Mutations in a minibinder against a bacterial EFTu/EF1A C-terminal domain-containing protein

The target is a bacterial translation elongation factor EFTu/EF1A C-terminal domain-containing protein.

Target sequence: MNPDAIISVRFLTKNEGGRKTAIQGNFYGCPLFIDNEAFDCRLLLDGKRLELGEYYEIPIKFLFPEFALPLIQEGMNITLWEGKTVATAKIIKILAKI

Starting binder sequence: MYPLRLRLDDGKTFIIRDYYTNELIGEVNVEDIDSVTVDDEALVVFLKDGSAFVLYSDGTTEFIN

A model of the two together, with the target as the first chain:
């Protein structure tokens, strides 16, 4: 799977209102918010464990990249959502070609 | 496969529309949401009353009581 971008992501701690448990697996799927608009995406974890409160550089793939790619820019702040905000992130590199 | 327009209105309402037709597919108060997941095939909105709103990657949708 060819990622669309790389983000620097920090999942909020439980005390900050985030998840109860860390993220682990091959990928993690969620809505990604740019302002008030969401785009389904997958974080490509490759078996990594992402501890809450820690920063990680993670590749992402949008389910519908044609809608998200025109809107993202390097340096842009975004959030990840599970019905509430669970992470803050910054787009650090755009990999997809137009 | 039909993409969806997903929007959070005023932090209070999660609004789901068909991207091309702009037809309202679903509207859920954030306070009623238990959790949201995205897996390989679907976005699933689990509600606190035990029901679910499922949005498949092929553009089909489903409401489960």
């Amino acid at each position: 799977m060819n990622p669309d971008a790389i983000i620097s992501v920090r999942f909020l701690t439980k005390n900050e209102g985030g998840r109860k448990t860390a993220i682990q697996g091959n990928f993690y799927g969620c809505p990604l918010f740019i302002d008030n608009e969401a785009f389904d995406c997958r974080l490509l974890l490759d078996g990594k464990r992402l501890e809450l409160g820690e920063y990680y550089e993670i590749p992402i793939k949008f389910l519908f990249p044609e809608f998200a790619l025109p809107l993202i820019q390097e340096g842009m702040n975004i959030t990840l959502w599970e019905g509430k905000t669970v992470a803050t992130a910054k787009i650090i590199k755009i990999l997809a070609k137009i | 496969m039909y993409p969806l327009r997903l929007r959070l209105d005023d932090g209070k309402t999660f609004i789901i529309r068909d991207y091309y037709t702009n037809e309202l597919i679903g509207e859920v108060n954030v306070e009623d949401i238990d959790s949201v997941t995205v897996d390989d095939e679907a976005l699933v909105v689990f509600l606190k009353d035990g029901s679910a709103f499922v949005l498949y990657s092929d553009g089909t949708t489903e409401f489960i009581n």

All structures and binding effects described here come from computation, and none is an experimental observation.

(1) Each candidate is compared with the reference, the best design so far, which is initially the starting binder. The first mutation, P3L, replaces a loop proline that rests against the target's Phe64 and Phe67. It is predicted to weaken binding greatly and is discarded. The candidate cannot be placed reliably on the target. Leucine is also hydrophobic, so the loss probably reflects proline's compact ring or its restraint of the backbone.

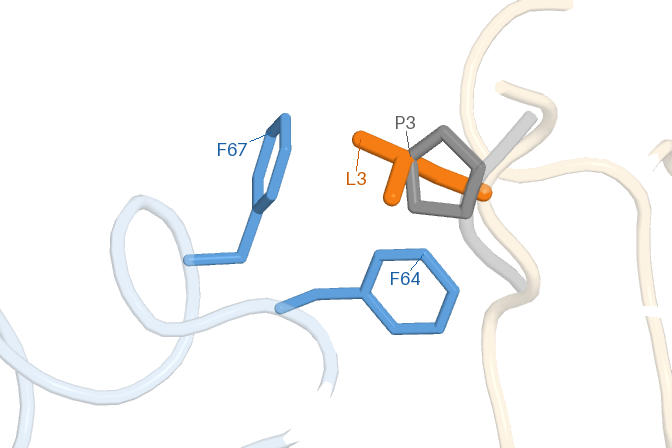
The P3L mutation beside target Phe64 and Phe67, with the old side chain in gray, the new one in orange and target residues in blue. These views use one predicted model apiece and draw its polar contacts as dashes; the text follows the consensus of the predictions, so the two can differ.

(2) Y20F removes the hydroxyl from a binder loop tyrosine that only grazes the target's Phe67. Predicted binding is essentially unchanged, and the reference keeps Tyr20. The phenylalanine makes fuller contact with Phe67, but without evident benefit, which suggests that the hydroxyl matters little here.

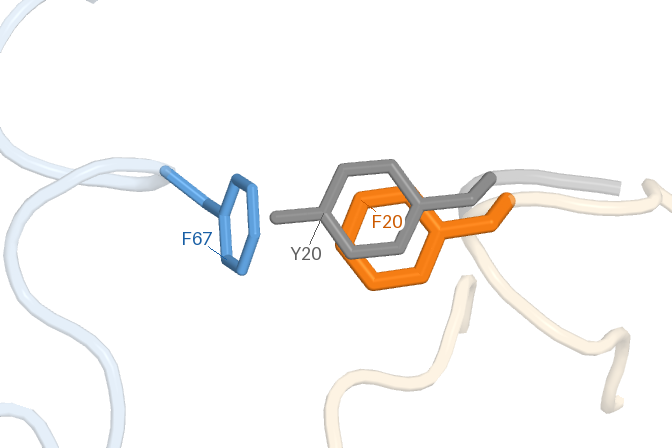
The Y20F mutation with target Phe67.

(3) R7A shortens an arginine in the binder's first strand that has only marginal contact with the target's Asn36 and Glu37. The candidate is predicted to bind worse and is set aside. Alanine brushes the same residues, so the contacts do not explain the decline. A positive charge near the acidic Glu37 may help even without a salt bridge.

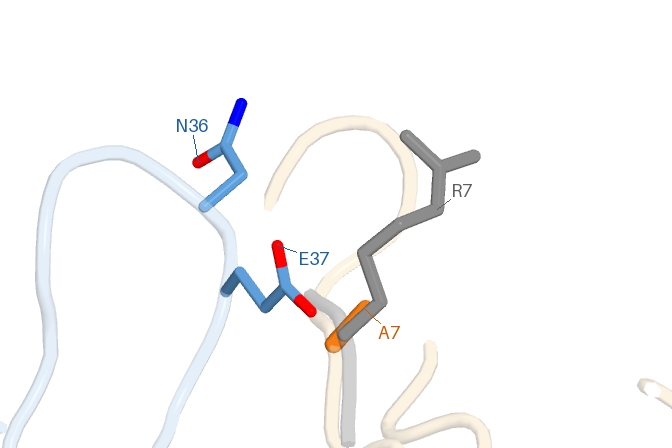
The R7A mutation with target Asn36 and Glu37.

(4) P3S puts a small polar residue in place of the binder proline that lies against target Phe64 and Phe67. By the score this candidate is far inferior, and Pro3 stays. As with leucine, no dependable binding arrangement emerges. Since both a larger nonpolar residue and a small polar one fail, the position seems to require the shape or rigidity of proline itself.

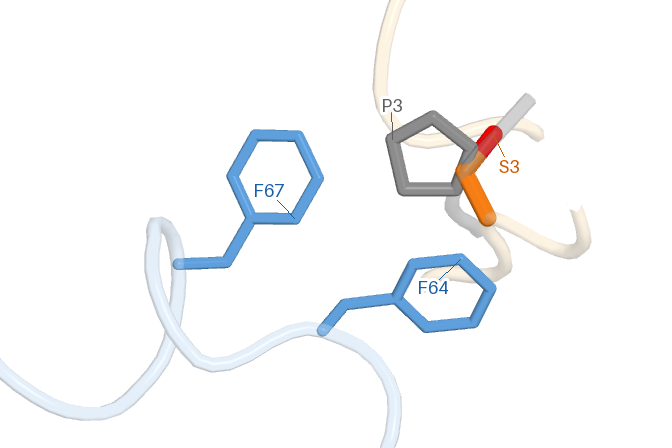
The P3S mutation with target Phe64 and Phe67.

(5) L8V alters the binder's first strand, where Leu8 contacts target Phe33 and forms a backbone hydrogen bond with the backbone of target Asn36. The mutation is predicted to weaken binding and is not kept. Valine preserves both interactions and also touches target Trp81, while binder Val36 loses contact with target Pro31. The smaller side chain may fill the space beside these aromatic rings less completely.

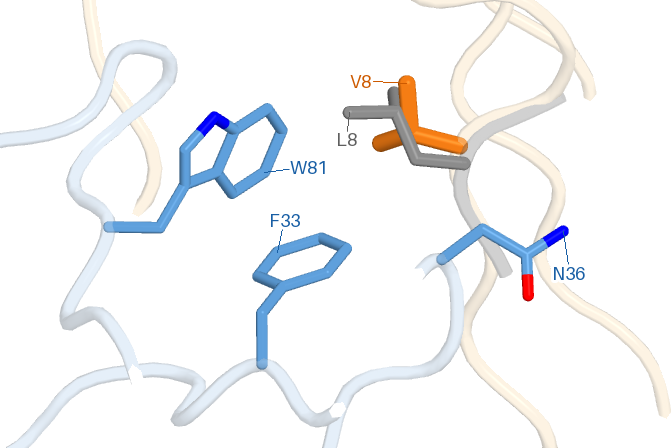
The L8V mutation with target Phe33, Asn36 and Trp81.

(6) I33M exchanges a binder loop isoleucine, which leans on target Trp81, for an unbranched methionine. Much worse binding is predicted, so the reference is unchanged. Methionine still meets Trp81, but binder Met1 parts from target Phe64, and binder Val38 from target Gly29 and Cys30. These losses elsewhere suggest that the more flexible side chain changes how the binder is seated.

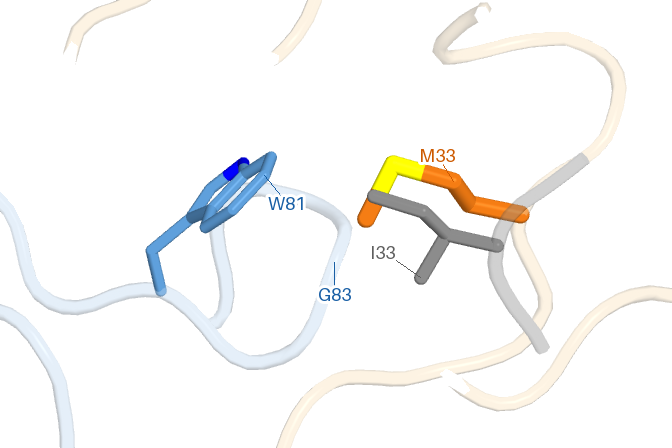
The I33M mutation with target Trp81 and Gly83.

(7) L8I substitutes an isomer for the binder leucine that contacts target Phe33 and pairs with the backbone of target Asn36. It is predicted to strengthen binding, and the candidate becomes the reference. Isoleucine retains those interactions, reaches target Trp81 and adds backbone hydrogen bonding to Asn36, although binder Met1 loses target Phe64 and binder Val36 loses target Pro31. Valine also reached Trp81, so that contact alone is not enough. Isoleucine probably benefits from combining the bulk of leucine with branching at the beta carbon, which suits a strand.

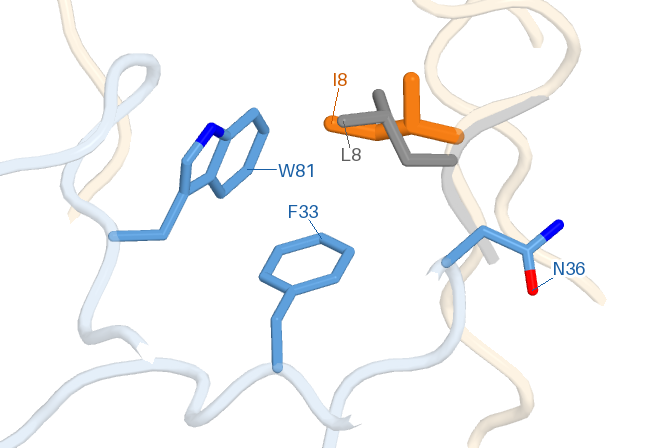
The L8I mutation with target Phe33, Asn36 and Trp81.

(8) M1G removes the side chain of the binder's first residue, which in the current reference lies against target Leu63. This candidate is superior by the score and becomes the reference, carrying both Gly1 and Ile8. Glycine only skims target Leu63 and Phe64, so added contact does not account for the gain. A flexible terminal methionine may cost more to accommodate than its contact returns.

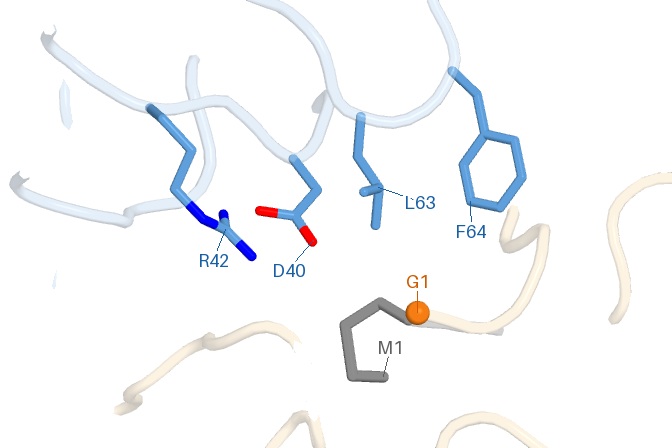
The M1G mutation with target Asp40, Arg42, Leu63 and Phe64.

(9) I8L restores the original leucine, now alongside Gly1. The binder isoleucine it replaces touches target Phe33 and Trp81 and hydrogen-bonds through its backbone to target Asn36. The candidate is predicted to bind much worse, and Ile8 remains. Leucine touches both rings this time and keeps the backbone pairing, but the additional hydrogen bonding to Asn36 disappears, as does the contact of binder Arg7 with target Glu37. Isoleucine may therefore matter partly for how it positions the strand.

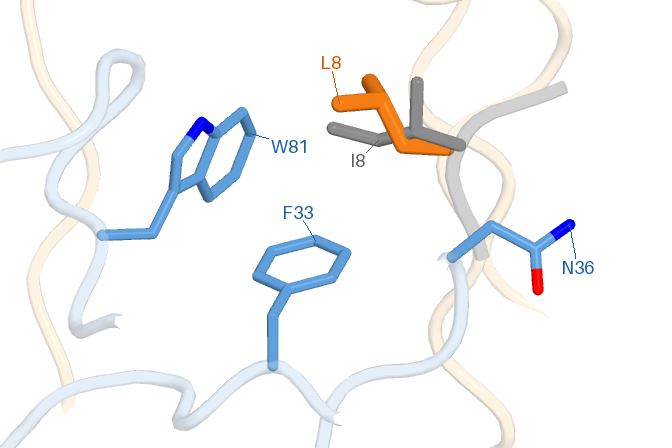
The I8L mutation with target Phe33, Asn36 and Trp81.

(10) F14Y adds a hydroxyl to a phenylalanine in the binder's second strand that sits against target Trp81. The mutation is predicted to weaken binding severely and is dropped. The model no longer finds a convincing placement for the binder. The hydroxyl may crowd a close-fitting nonpolar site, or be buried there without a hydrogen-bond partner.

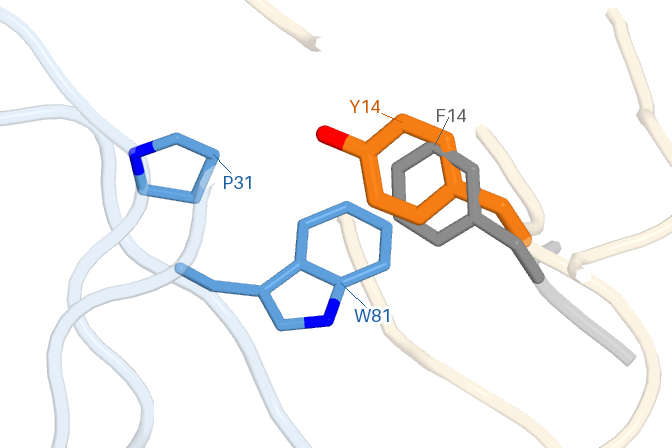
The F14Y mutation with target Pro31 and Trp81.

(11) D39E lengthens an aspartate in the binder's fourth strand whose backbone hydrogen-bonds to target Arg42. The result is inferior by the score, and Asp39 is retained. Glutamate has no persistent contact with the target, and the neighboring binder Asp40 loses its salt bridge to Arg42. Binder Arg7 and Val36 gain contacts with target Asn36 and Pro31, respectively, and binder Val38 pairs with the backbone of target Gly29. These gains apparently fail to offset the loss of the links to Arg42.

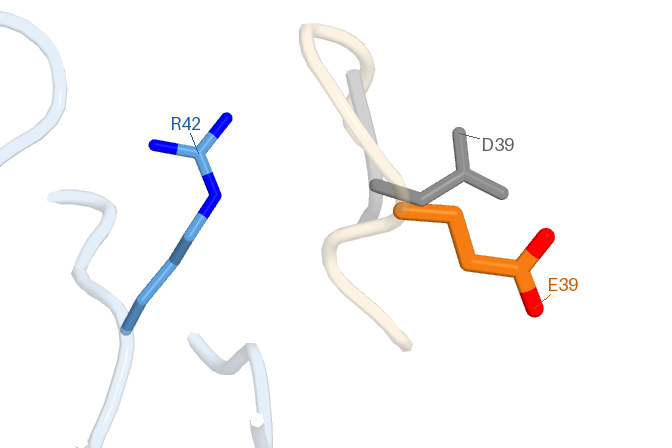
The D39E mutation with target Arg42.

(12) D40E makes the same extension in the following binder loop, where Asp40 forms a salt bridge with target Arg42. The candidate is predicted to bind far worse and is not adopted. Glutamate still forms the bridge, so the contacts leave this large decline unexplained. The shorter aspartate may suit the loop's geometry better or be less costly to hold in place.

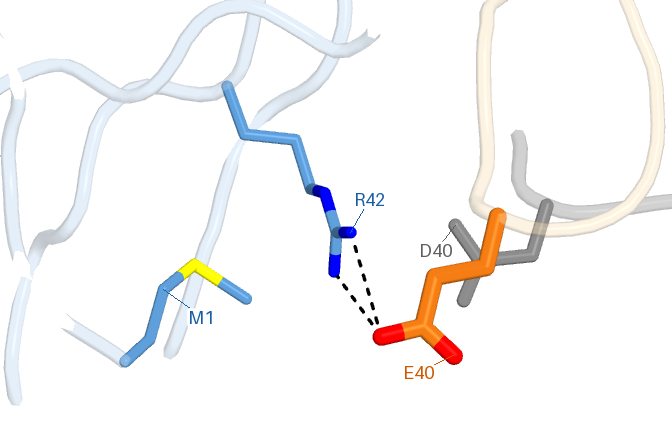
The D40E mutation with target Met1 and Arg42.

(13) R7T places a beta-branched threonine where binder Arg7, in the current reference, lies along target Glu37. Predicted binding weakens, and the reference stands. Threonine keeps the Glu37 contact and binder Val36 regains target Pro31, but the backbone of binder Asp39 loses its hydrogen bond to target Arg42. As with alanine, removing the positive charge near Glu37 may contribute.

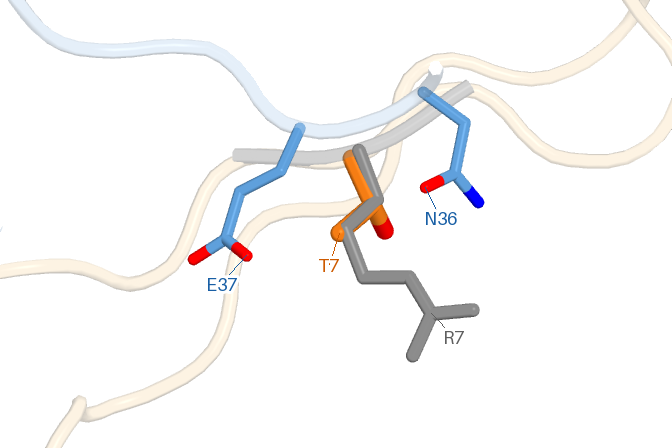
The R7T mutation with target Asn36 and Glu37.

(14) R7H introduces an imidazole ring in place of the same binder arginine next to target Glu37. It is markedly inferior by the score, so Arg7 stays. Histidine also touches Glu37, and binder Val36 again picks up target Pro31, neither of which explains the drop. Alanine, threonine and the mostly neutral histidine all lack arginine's reach and full charge, a plausible common cause of their losses.

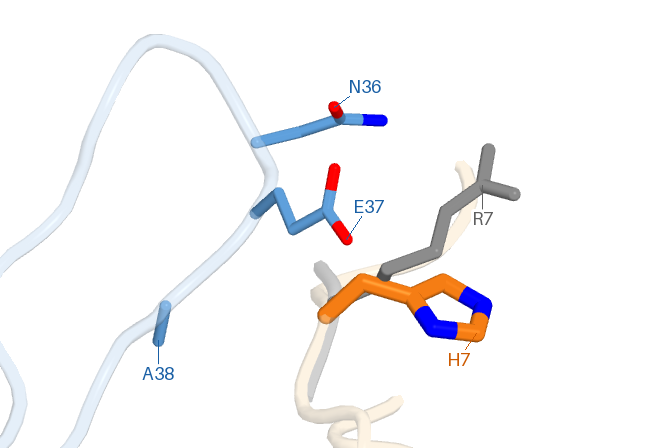
The R7H mutation with target Asn36, Glu37 and Ala38.

(15) P3L is tested again, now with Gly1 and Ile8 present and binder Pro3 still resting on target Phe64 and Phe67. The mutation is predicted to weaken binding sharply and is rejected. Once more the binder's placement is uncertain. The apparent need for proline thus persists even with the nearby methionine side chain removed.

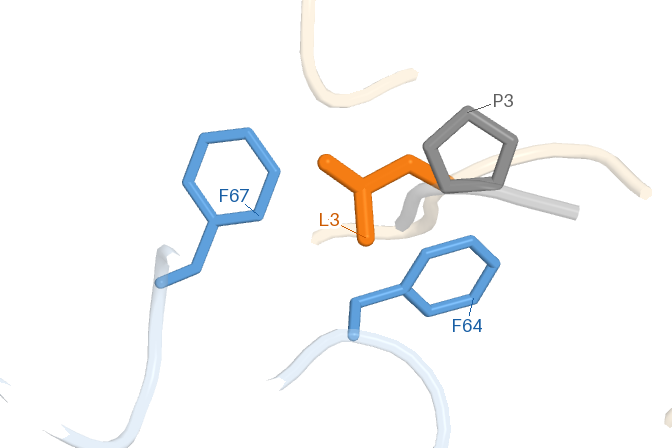
The P3L mutation with target Phe64 and Phe67.

(16) I8S replaces the binder isoleucine that contacts target Phe33, Trp81 and Asn36 with a small polar residue. This candidate is predicted to bind worse, and Ile8 is kept. Serine retains only the backbone pairing with Asn36, and the binder shifts on the target. Binder Leu6 now meets target Pro31, Phe33 and Trp81, while binder Val36 loses target Trp81, Gly83 and its backbone bond to Glu82. Leu6 seems to cover part of the vacated hydrophobic surface, which may explain why the penalty is milder than for I8L.

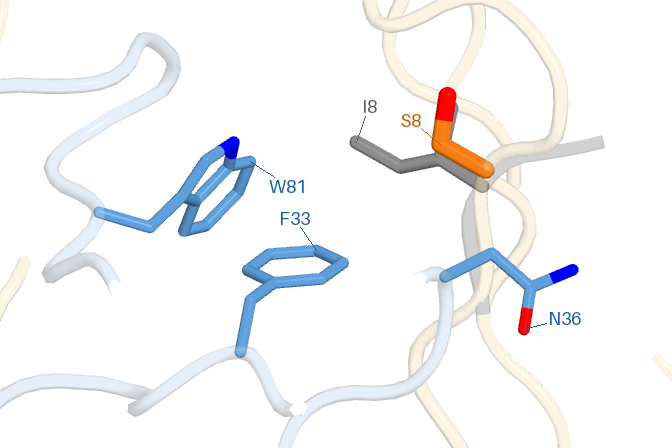
The I8S mutation with target Phe33, Asn36 and Trp81.

(17) Y2L changes a loop tyrosine near the binder's N terminus that has only glancing contact with target Phe64. Binding is predicted to be much weaker, and the mutation is not carried forward. Leucine lightly touches target Asp40 and Phe64, but the surrounding contacts rearrange. Binder Pro3 and Tyr20 leave target Phe67, and binder Arg5 trades its salt bridge with target Glu37 for contact with Phe67. Binder Leu6 and Tyr19 gain target Pro31 and Phe64, respectively. Tyr2 may help organize this end of the binder despite contributing little direct contact.

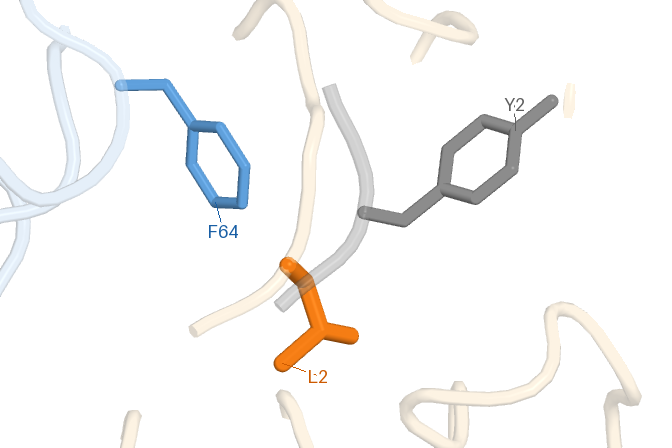
The Y2L mutation with target Phe64.

(18) R5F puts an aromatic ring in the binder's first strand, replacing the arginine that forms a salt bridge with target Glu37. The candidate is far inferior by the score, leaving the reference as it was. Phenylalanine finds no lasting partner on the target. Binder Ile8 also loses its additional hydrogen bonding to target Asn36, and binder Val38 separates from target Asp40. The charge pair probably helps anchor the strand, a role that a nonpolar ring cannot fill.

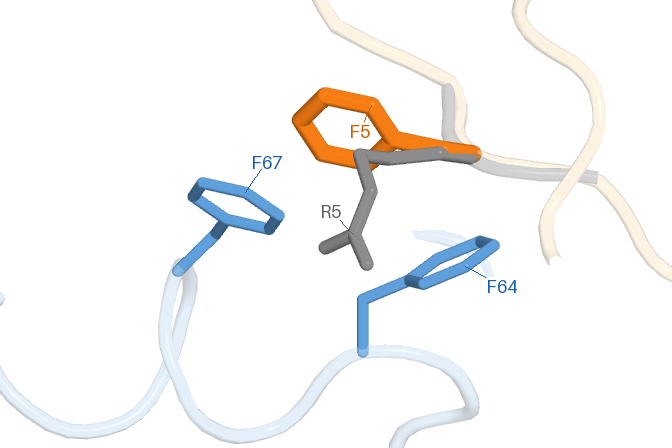
The R5F mutation with target Phe64 and Phe67, the old binder being superimposed on the new pose.

The best design overall is candidate 8, which carries M1G and L8I. It is predicted to bind far better than the starting binder, and its interface is modelled with confidence.

Final binder sequence: GYPLRLRIDDGKTFIIRDYYTNELIGEVNVEDIDSVTVDDEALVVFLKDGSAFVLYSDGTTEFIN

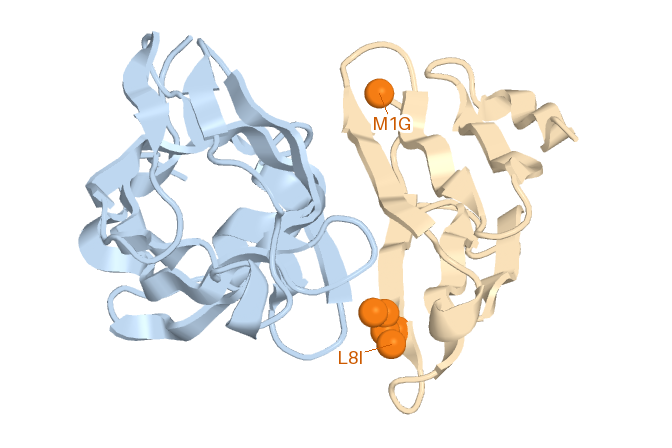
The whole final complex, with the target in pale blue, the binder in pale orange and the side chains that differ from the start as orange spheres.

For this target, the predictions favor a binder that joins backbone hydrogen bonding to closely fitted nonpolar side chains. Binder Leu6, Ile8 and Val36 pair with the backbones of target Ala38, Asn36 and Glu82, respectively. Binder Ile8, Phe14, Ile33 and Val36 gather around target Trp81, with Ile8 also reaching Phe33, while binder Val38 covers target Gly29, Cys30, Pro31 and Asp40. Among the residues tested, isoleucine is preferred at positions 8 and 33, and phenylalanine at position 14. Leu6, Val36 and Val38 were not varied, so their importance is inferred from contacts alone.

At the target's Phe64 and Phe67, the predictions favor proline at binder position 3, with Tyr2 beside it and Tyr19 and Tyr20 against Phe67. Position 20 tolerates phenylalanine, and position 1 does better as glycine than as methionine. The favored charged residues are arginines at binder positions 5 and 7, next to target Glu37, and aspartates at 39 and 40, next to target Arg42.

The changes to avoid, according to the predictions, are replacing Pro3 or Tyr2, giving up either arginine, lengthening either aspartate, and altering the fit around Trp81 with an added hydroxyl, a smaller side chain or different branching. Even chemically conservative mutations that keep their own contacts can be costly in the model, so each is best judged by its effect on the whole interface.